Researcher: What surface does this antibody Fv cover?

Modeller: A largely hydrophobic patch of strands and neighbouring loops on a type VI secretion protein from unclassified Chloroflexota. All structures and binding effects here are computed, not observed.

Researcher: The target sequence is MGMPAATLTDKVLGNCLHTYQSTTPSPAGPVPTPVPMPLPFVGMIVGPGAPTVLICGKPASVMGDNVVNQAIHPPVGGAAIPGPAVPPATNQSTIVMGSPTVLIGGKPAVRMNDQSAPTCGLAPGGGPAKVVASAMTVLIG

The starting Fv, numbered sequentially along each chain, is VH: EVQLLESGGGLVQPGGSLRLSCAASGFNSKYLDSSWVRQAPGKGLEWVSAILVRDGKTYYADSVKGRFTISRDNSKNTLYLQMNSLRAEDTAVYYCAKGVPGMGMFLFWGQGTLVTVSS VL: DIQMTQSPSSLSASVGDRVTITCRASQSIRSRLNWYQQKPGKAPKLLIYAASDLQSGVPSRFSGSGSGTDFTLTISSLQPEDFATYYCQQGGSYPLTFGQGTKVEIK

Co-folded model of the target and the binder:
Amino acid sequence: MGMPAATLTDKVLGNCLHTYQSTTPSPAGPVPTPVPMPLPFVGMIVGPGAPTVLICGKPASVMGDNVVNQAIHPPVGGAAIPGPAVPPATNQSTIVMGSPTVLIGGKPAVRMNDQSAPTCGLAPGGGPAKVVASAMTVLIG
Amino acid sequence: EVQLLESGGGLVQPGGSLRLSCAASGFNSKYLDSSWVRQAPGKGLEWVSAILVRDGKTYYADSVKGRFTISRDNSKNTLYLQMNSLRAEDTAVYYCAKGVPGMGMFLFWGQGTLVTVSS
Amino acid sequence: DIQMTQSPSSLSASVGDRVTITCRASQSIRSRLNWYQQKPGKAPKLLIYAASDLQSGVPSRFSGSGSGTDFTLTISSLQPEDFATYYCQQGGSYPLTFGQGTKVEIK
Repeated sequence: MGMPAATLTDKVLGNCLHTYQSTTPSPAGPVPTPVPMPLPFVGMIVGPGAPTVLICGKPASVMGDNVVNQAIHPPVGGAAIPGPAVPPATNQSTIVMGSPTVLIGGKPAVRMNDQSAPTCGLAPGGGPAKVVASAMTVLIG
Repeated sequence: EVQLLESGGGLVQPGGSLRLSCAASGFNSKYLDSSWVRQAPGKGLEWVSAILVRDGKTYYADSVKGRFTISRDNSKNTLYLQMNSLRAEDTAVYYCAKGVPGMGMFLFWGQGTLVTVSS
Repeated sequence: DIQMTQSPSSLSASVGDRVTITCRASQSIRSRLNWYQQKPGKAPKLLIYAASDLQSGVPSRFSGSGSGTDFTLTISSLQPEDFATYYCQQGGSYPLTFGQGTKVEIK
């Protein structure tokens, strides 16, 4: 059963769990207060893709394409005295999954539900996010 | 937040030169097509130049061809515009703009840097 | 080169009005037509790409339509923050080109 093909500008949706290294005031001085914050990752596939191969008028996406978060995750946040995300929130991800059988420009074609990971600079495997393909009439096995 | 920050604008006499820079932060811009777009005071937008991610190919508006050179340094996440033989009609706010390859669009914009060419 | 012609050059409208701006390309650009909003002293902001795709964070009252040579930006119910200048831009071939702009003002 084929899955809809992905193109540049298609959405990539998931969630990041960022931990902000903030502090809390106390009588003995500031106390480290790491705050985990789940934040939505709302990515867009920006490529470079296979720009000479169009799917419904847009360049095809291939494995290895870059994804940029549109719902920006801040570099600093957390509790009473905000601190930096560790690891830093990069607002980027990479498509790491594609068709096992269909190549475009020598790279696996990206389809609906293919995976982007890690999201936003999280540890390996963190995130992850999934492609929401817009070209529903073009299927790739 | 994704940001593009232009610098290098200023006042220059006709025939002079300037080099504009656009520093990108919050994302790795090496995967985007890059352009310079300008706007003369009280006027509309005019595309000036582009450098494509696919093959590094460069394009120029006829009004600047032979005088301006676009380049980038991906290790510094920075786009450049070398402007030579400046004319009064080059006076404008210069925007750095970046877009998805093959879409011919400007997704991210800087705040612009003013170039004034006058005696 | 592909020339882009916007109509009208300016318009006056009241909050709540439906506003329509048209853009015509001198030759076919398929669906490679983008719309931008620009407020005084600010950089342009992408509203619509590929003729009809709404950019993230842009209110749903904005819509784009058309293909080939004739394109339309519609604001279904004008809001106070929508008073600005709007540009169309073709992304089909180099040199990339903009329309001359449409200034939307308070009536």

Does heavy-chain F27D/L32W/F108I make it stickier?

Modeller: No, it is predicted to be about equally sticky. Trp32 keeps target Val46 and adds Val68, while Asp27 only grazes target Gln92 and Ile108 makes no lasting contact. Gains and losses may cancel. The starting design remains the baseline.

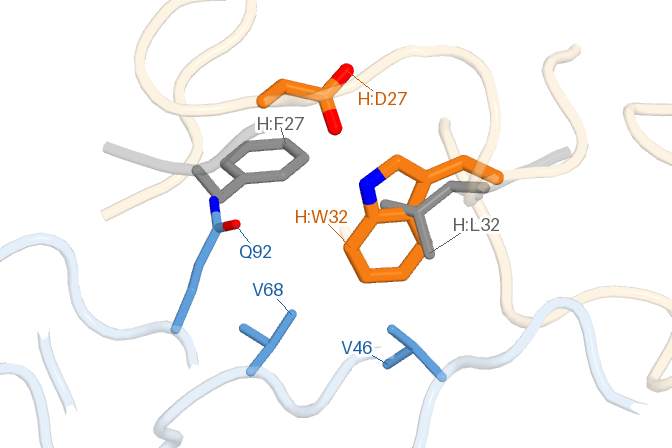
Heavy-chain L32W/F27D near target Val46, Val68 and Gln92, with old side chains gray, new ones orange and target residues blue. These views use one predicted model apiece and draw its polar contacts as dashes; some don't hold up in repeat predictions, and the text doesn't count them.

Researcher: Tighter or looser after heavy-chain P101L with light-chain D53L?

Modeller: Much looser in the prediction, with no reliable pose. Heavy-chain Pro101 only brushes the target, but light-chain Asp53 forms a salt bridge to target Lys58, which leucine cannot replace. Either substitution could be responsible.

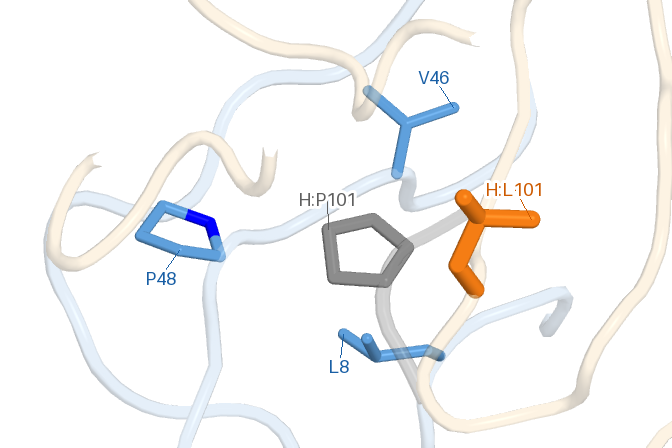
Heavy-chain P101L overlaid on the baseline pose, near target Leu8, Val46 and Pro48.

Researcher: Does heavy-chain Y31R with light-chain Y49T/D53E weaken or strengthen the grip?

Modeller: It greatly weakens the predicted grip, leaving the placement uncertain. In the baseline, heavy-chain Tyr31 rests on target Asn66, and light-chain Tyr49 on target Thr9 and Met44. Losing both rings may remove important packing.

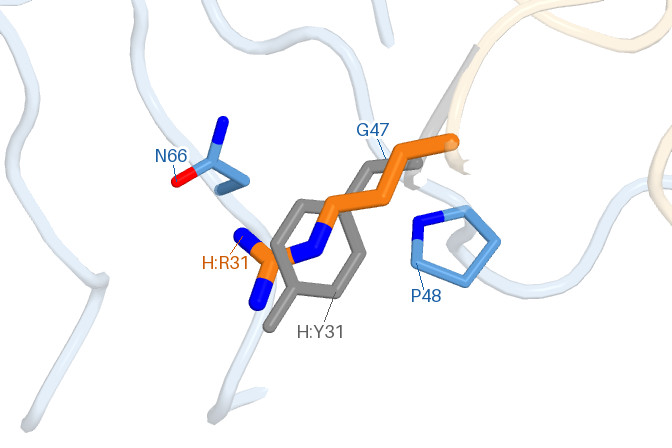
Heavy-chain Y31R near target Pro48 and Asn66.

Researcher: Is the binder improved by light-chain R32Q/Y49A/A50Q?

Modeller: It appears not; predicted binding worsens. Gln32 loses arginine's hydrogen bond to the backbone of target Gly57, Ala49 loses the ring's packing, and Gln50 merely skims target Lys58. New heavy-chain contacts apparently fail to compensate.

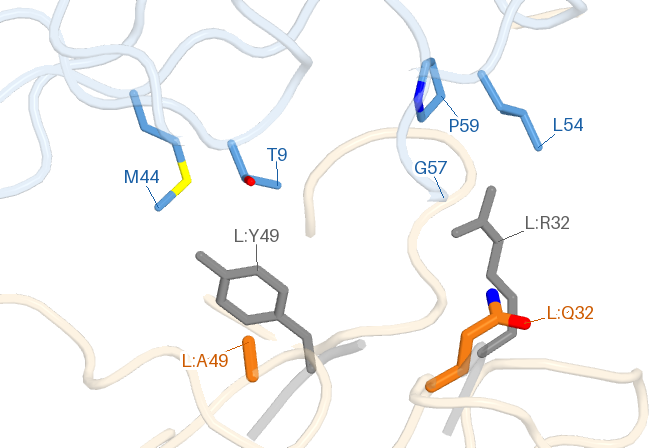
Light-chain Y49A/R32Q near target Thr9, Met44 and Gly57.

Researcher: Does heavy-chain G102F/F108Y with light-chain D53L make it stickier?

Modeller: No, far less sticky as modelled, and without a dependable pose. The bridge to target Lys58 again becomes impossible, and replacing heavy-chain Gly102, beside target Pro59, with a ring may strain the loop.

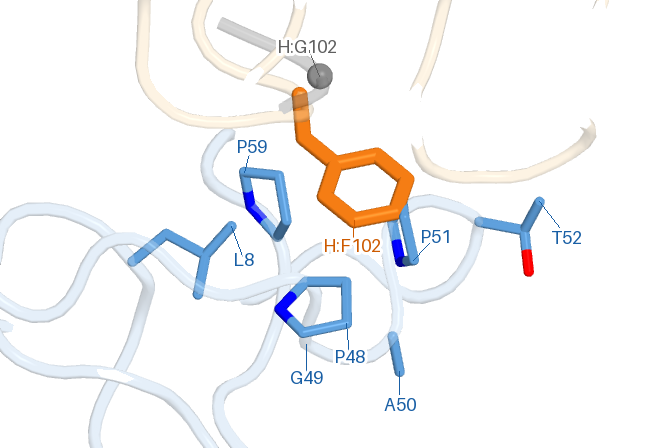
Heavy-chain G102F overlaid on the baseline pose, near target Leu8, Pro51 and Pro59.

Researcher: Tighter or looser after heavy-chain F108L with light-chain Y49H?

Modeller: Looser, by prediction. Light-chain His49 hydrogen-bonds to target Thr9 but leaves Met44, and heavy-chain Leu108 loses faint contacts with target Val68 and Gln70. A hydrogen bond may not repay lost hydrophobic packing.

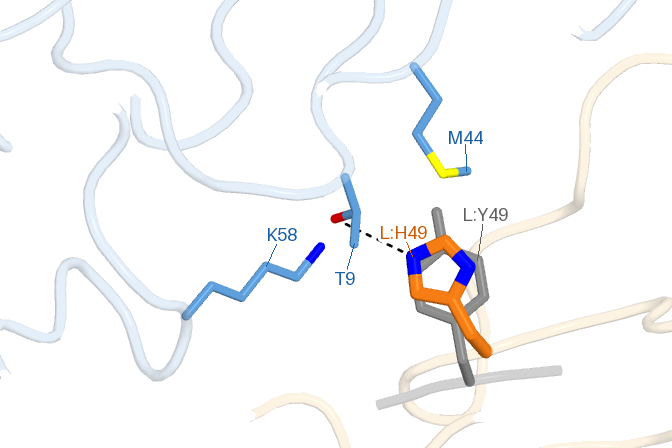
Light-chain Y49H near target Thr9, Met44 and Lys58.

Researcher: Does heavy-chain G102L with light-chain Q55E weaken or strengthen the grip?

Modeller: It weakens the computed grip. Heavy-chain Leu102 gains packing against target Pro51 and Pro59, and light-chain Glu55 keeps the hydrogen bond to target Gln70. The cost may lie elsewhere: heavy-chain Phe27 slips off target Gln92, and light-chain Tyr49 off target Met44.

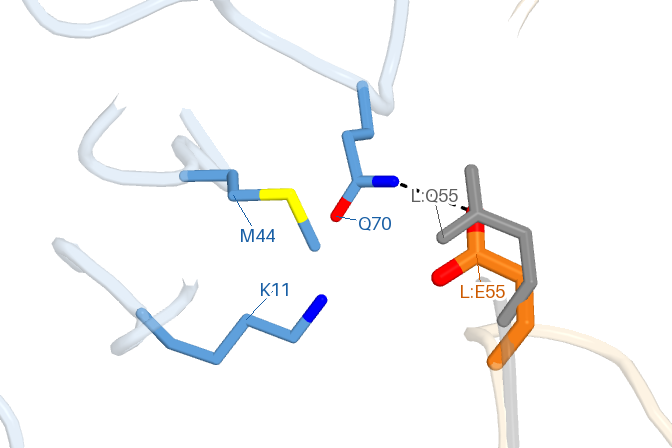
Light-chain Q55E near target Lys11, Met44 and Gln70.

Researcher: Is the binder improved by heavy-chain G26N/V100F/F108I?

Modeller: Apparently not; predicted binding worsens sharply, and this candidate has no convincing placement. Heavy-chain Val100 nestles among target Leu8, Thr9 and Val46, where phenylalanine may be too bulky.

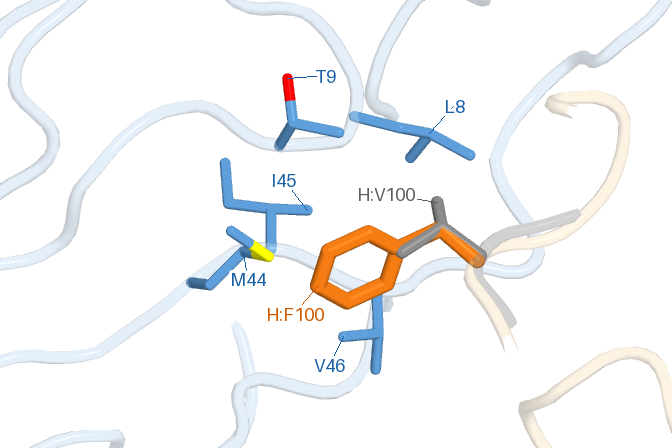
Heavy-chain V100F overlaid on the baseline pose, near target Leu8, Thr9 and Val46.

Researcher: Does heavy-chain G26T/F106I make it stickier?

Modeller: Yes, it is predicted to be stickier. Gly26 only grazes target Thr90 and Asn91, whereas Thr26 makes a backbone hydrogen bond to Asn91. Residue 106 has no steady target contact before or after, though it could shape its loop. Both substitutions enter the baseline.

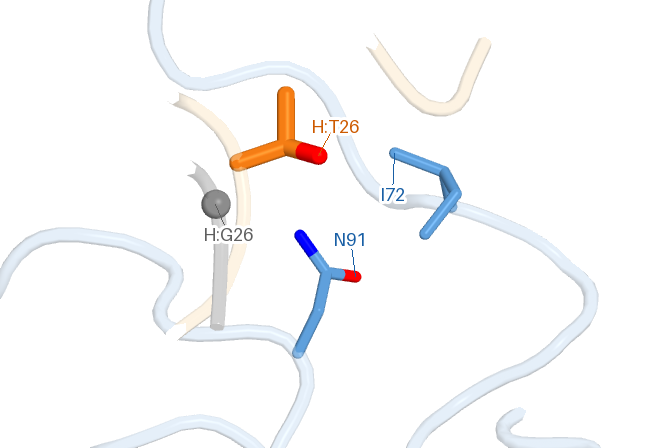
Heavy-chain G26T near target Ile72 and Asn91.

Researcher: Tighter or looser after heavy-chain F27H/V100F?

Modeller: Far looser than the new baseline, as computed, with no trustworthy pose. Phe27 only brushes target Thr90 and Gln92 in this baseline, so crowding at heavy-chain position 100 is again a plausible cause.

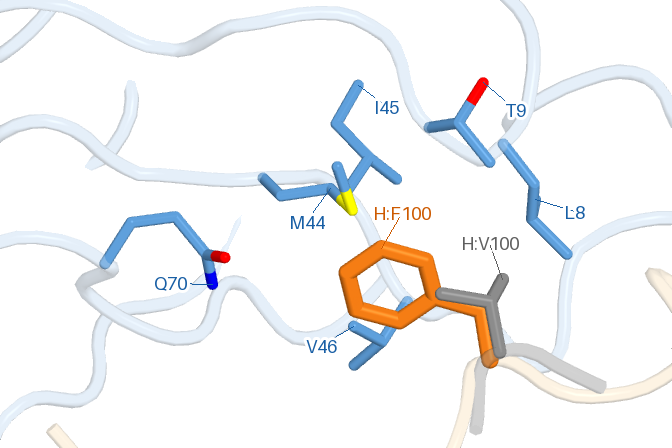
Heavy-chain V100F overlaid on the baseline pose, near target Leu8, Thr9 and Val46.

Researcher: Does heavy-chain L107H with light-chain Q55S weaken or strengthen the grip?

Modeller: It severely weakens the modelled grip, leaving the pose unresolved. Heavy-chain Leu107 lies against target Met44 and Gln70, and light-chain Gln55 hydrogen-bonds to that same glutamine. Histidine may be too polar, and serine too short.

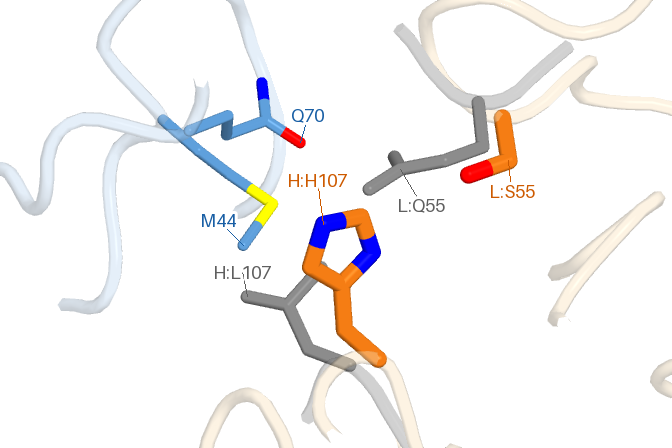
Heavy-chain L107H and light-chain Q55S near target Met44 and Gln70.

Researcher: Is the binder improved by heavy-chain Y31L/L32Y?

Modeller: It seems not; computed binding worsens. The new side chains still meet target Asn66 and Val46, respectively. However, heavy-chain Asn28 loses its backbone hydrogen bond to target Gln92, while heavy-chain Leu107 and Phe108 leave target Met44 and Val68, suggesting a disturbed fit.

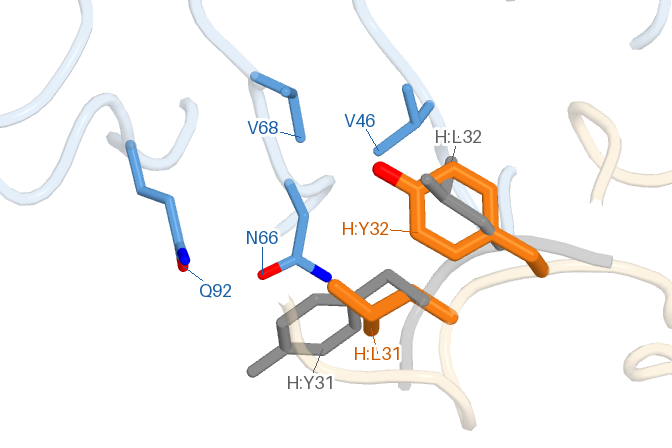
Heavy-chain Y31L/L32Y near target Val46, Asn66, Val68 and Gln92.

Researcher: Does heavy-chain V100L with light-chain S56N make it stickier?

Modeller: No, much less sticky by prediction, with no clear placement. Even leucine may fit poorly in valine's niche, although replacing light-chain Ser56, which rests against target Gln70, could also matter.

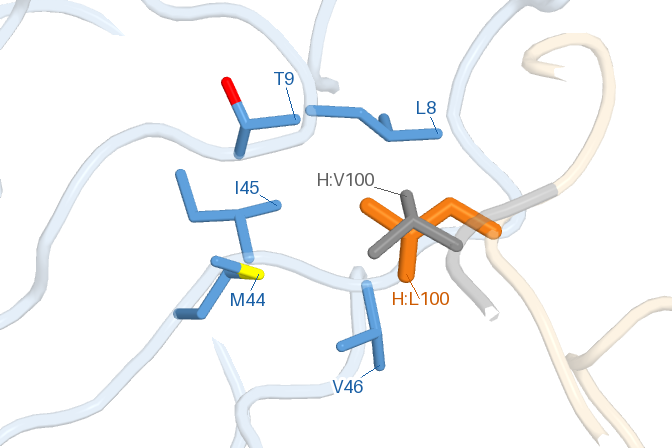
Heavy-chain V100L near target Leu8, Thr9 and Val46.

Researcher: Tighter or looser after heavy-chain R54L/V100I/L107Y?

Modeller: Much looser is the prediction, and the pose is uncertain. This candidate replaces Arg54, which touches target Pro51, and enlarges the side chains facing target Leu8 and Met44. Crowding is plausible, but no substitution is isolated.

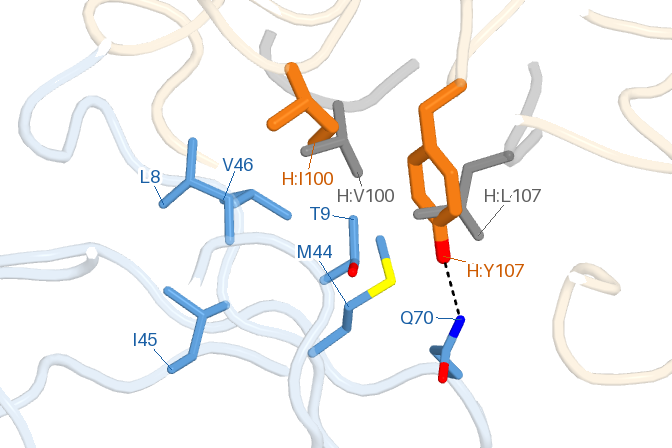
Heavy-chain V100I/L107Y near target Leu8, Met44, Val46 and Gln70.

Researcher: Does heavy-chain L32F with light-chain D53E weaken or strengthen the grip?

Modeller: It weakens the predicted grip, although heavy-chain Phe32 adds target Val68 and light-chain Glu53 keeps the salt bridge. Heavy-chain Asn28 loses its backbone hydrogen bond to target Gln92; otherwise the contacts explain little.

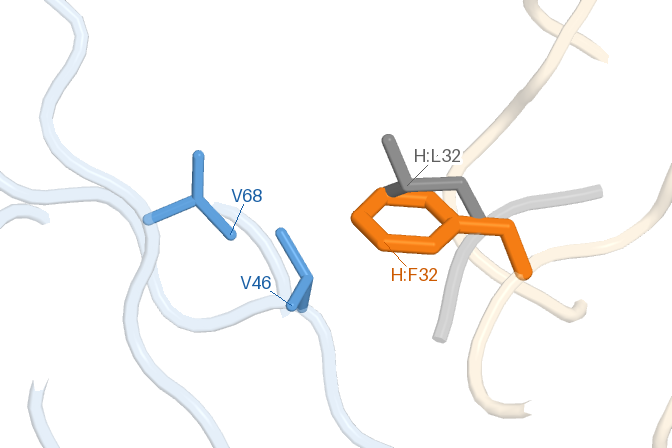
Heavy-chain L32F near target Val46 and Val68.

Researcher: Is the binder improved by heavy-chain F27L with light-chain Y49R?

Modeller: It appears not; modelled binding worsens. Heavy-chain Leu27 only skims target Val68. Light-chain Arg49 keeps the baseline's hydrogen bond to the backbone of target Thr9 but loses Met44, whose nonpolar side chain probably prefers a hydrophobic ring.

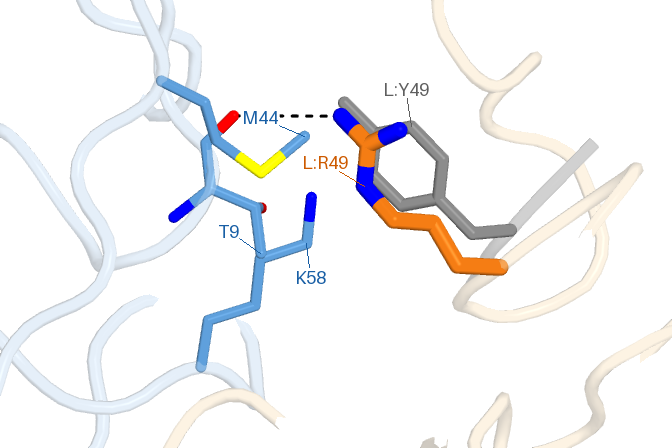
Light-chain Y49R near target Thr9, Met44 and Lys58.

Researcher: Does heavy-chain T26G/R54Y with light-chain Y49F make it stickier?

Modeller: Yes, stickier in the prediction. Heavy-chain Tyr54 spans target Pro51 and Thr52, where arginine meets only Pro51. Light-chain Phe49 gives up the hydrogen bond but still covers target Thr9 and Met44. With glycine restored, heavy-chain position 26 switches its backbone hydrogen bond from target Asn91 to Gln92.

Nearby, heavy-chain Phe27 gains target Val46, Asn66 and Val68, while heavy-chain Asn28, Tyr31 and Phe108 release target Gln92, Asn66 and Val68, respectively. All three substitutions are kept, and none can take sole credit.

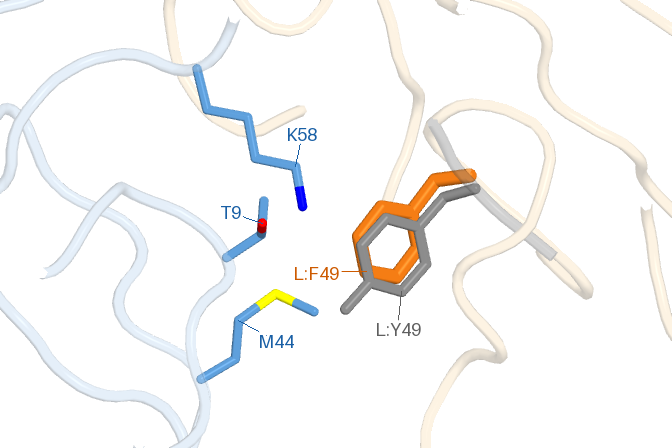
Light-chain Y49F near target Thr9, Met44 and Lys58.

Researcher: Which design is best overall?

Modeller: This one, with a confidently modelled interface and far better predicted binding than the start. It carries heavy-chain R54Y/F106I and light-chain Y49F: VH: EVQLLESGGGLVQPGGSLRLSCAASGFNSKYLDSSWVRQAPGKGLEWVSAILVYDGKTYYADSVKGRFTISRDNSKNTLYLQMNSLRAEDTAVYYCAKGVPGMGMILFWGQGTLVTVSS VL: DIQMTQSPSSLSASVGDRVTITCRASQSIRSRLNWYQQKPGKAPKLLIFAASDLQSGVPSRFSGSGSGTDFTLTISSLQPEDFATYYCQQGGSYPLTFGQGTKVEIK

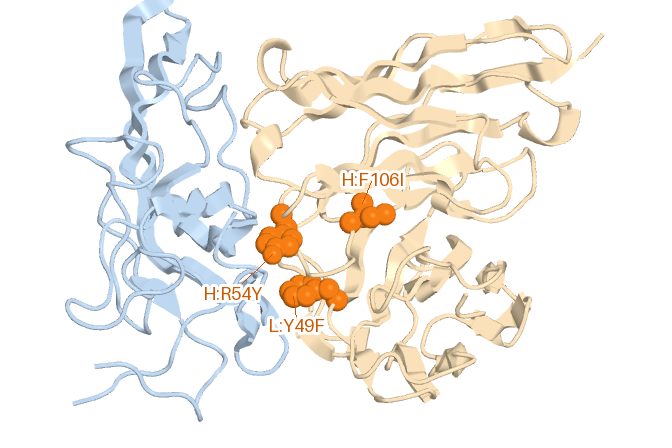
The final complex, with the target pale blue, the binder pale orange and side chains that differ from the start as orange spheres.

Researcher: What does this target want from a binder?

Modeller: The predictions favor a snug hydrophobic centre: heavy-chain Val100 against target Leu8, Thr9 and Val46, heavy-chain Met103 against target Thr9, Lys58 and Pro59, and heavy-chain Leu107 with light-chain Phe49 or Tyr49 over target Met44. Aromatic rings at heavy-chain positions 27 and 54 extend the packing. Around it, light-chain Arg32, Asp53 and Gln55 supply polar partners for the target's Gly57 backbone, Lys58 and Gln70.

They argue against enlarging heavy-chain Val100, Gly102 or Leu107, replacing light-chain Asp53, or putting small or strongly polar residues at light-chain position 49. Because every candidate combines substitutions, each of these preferences remains an inference.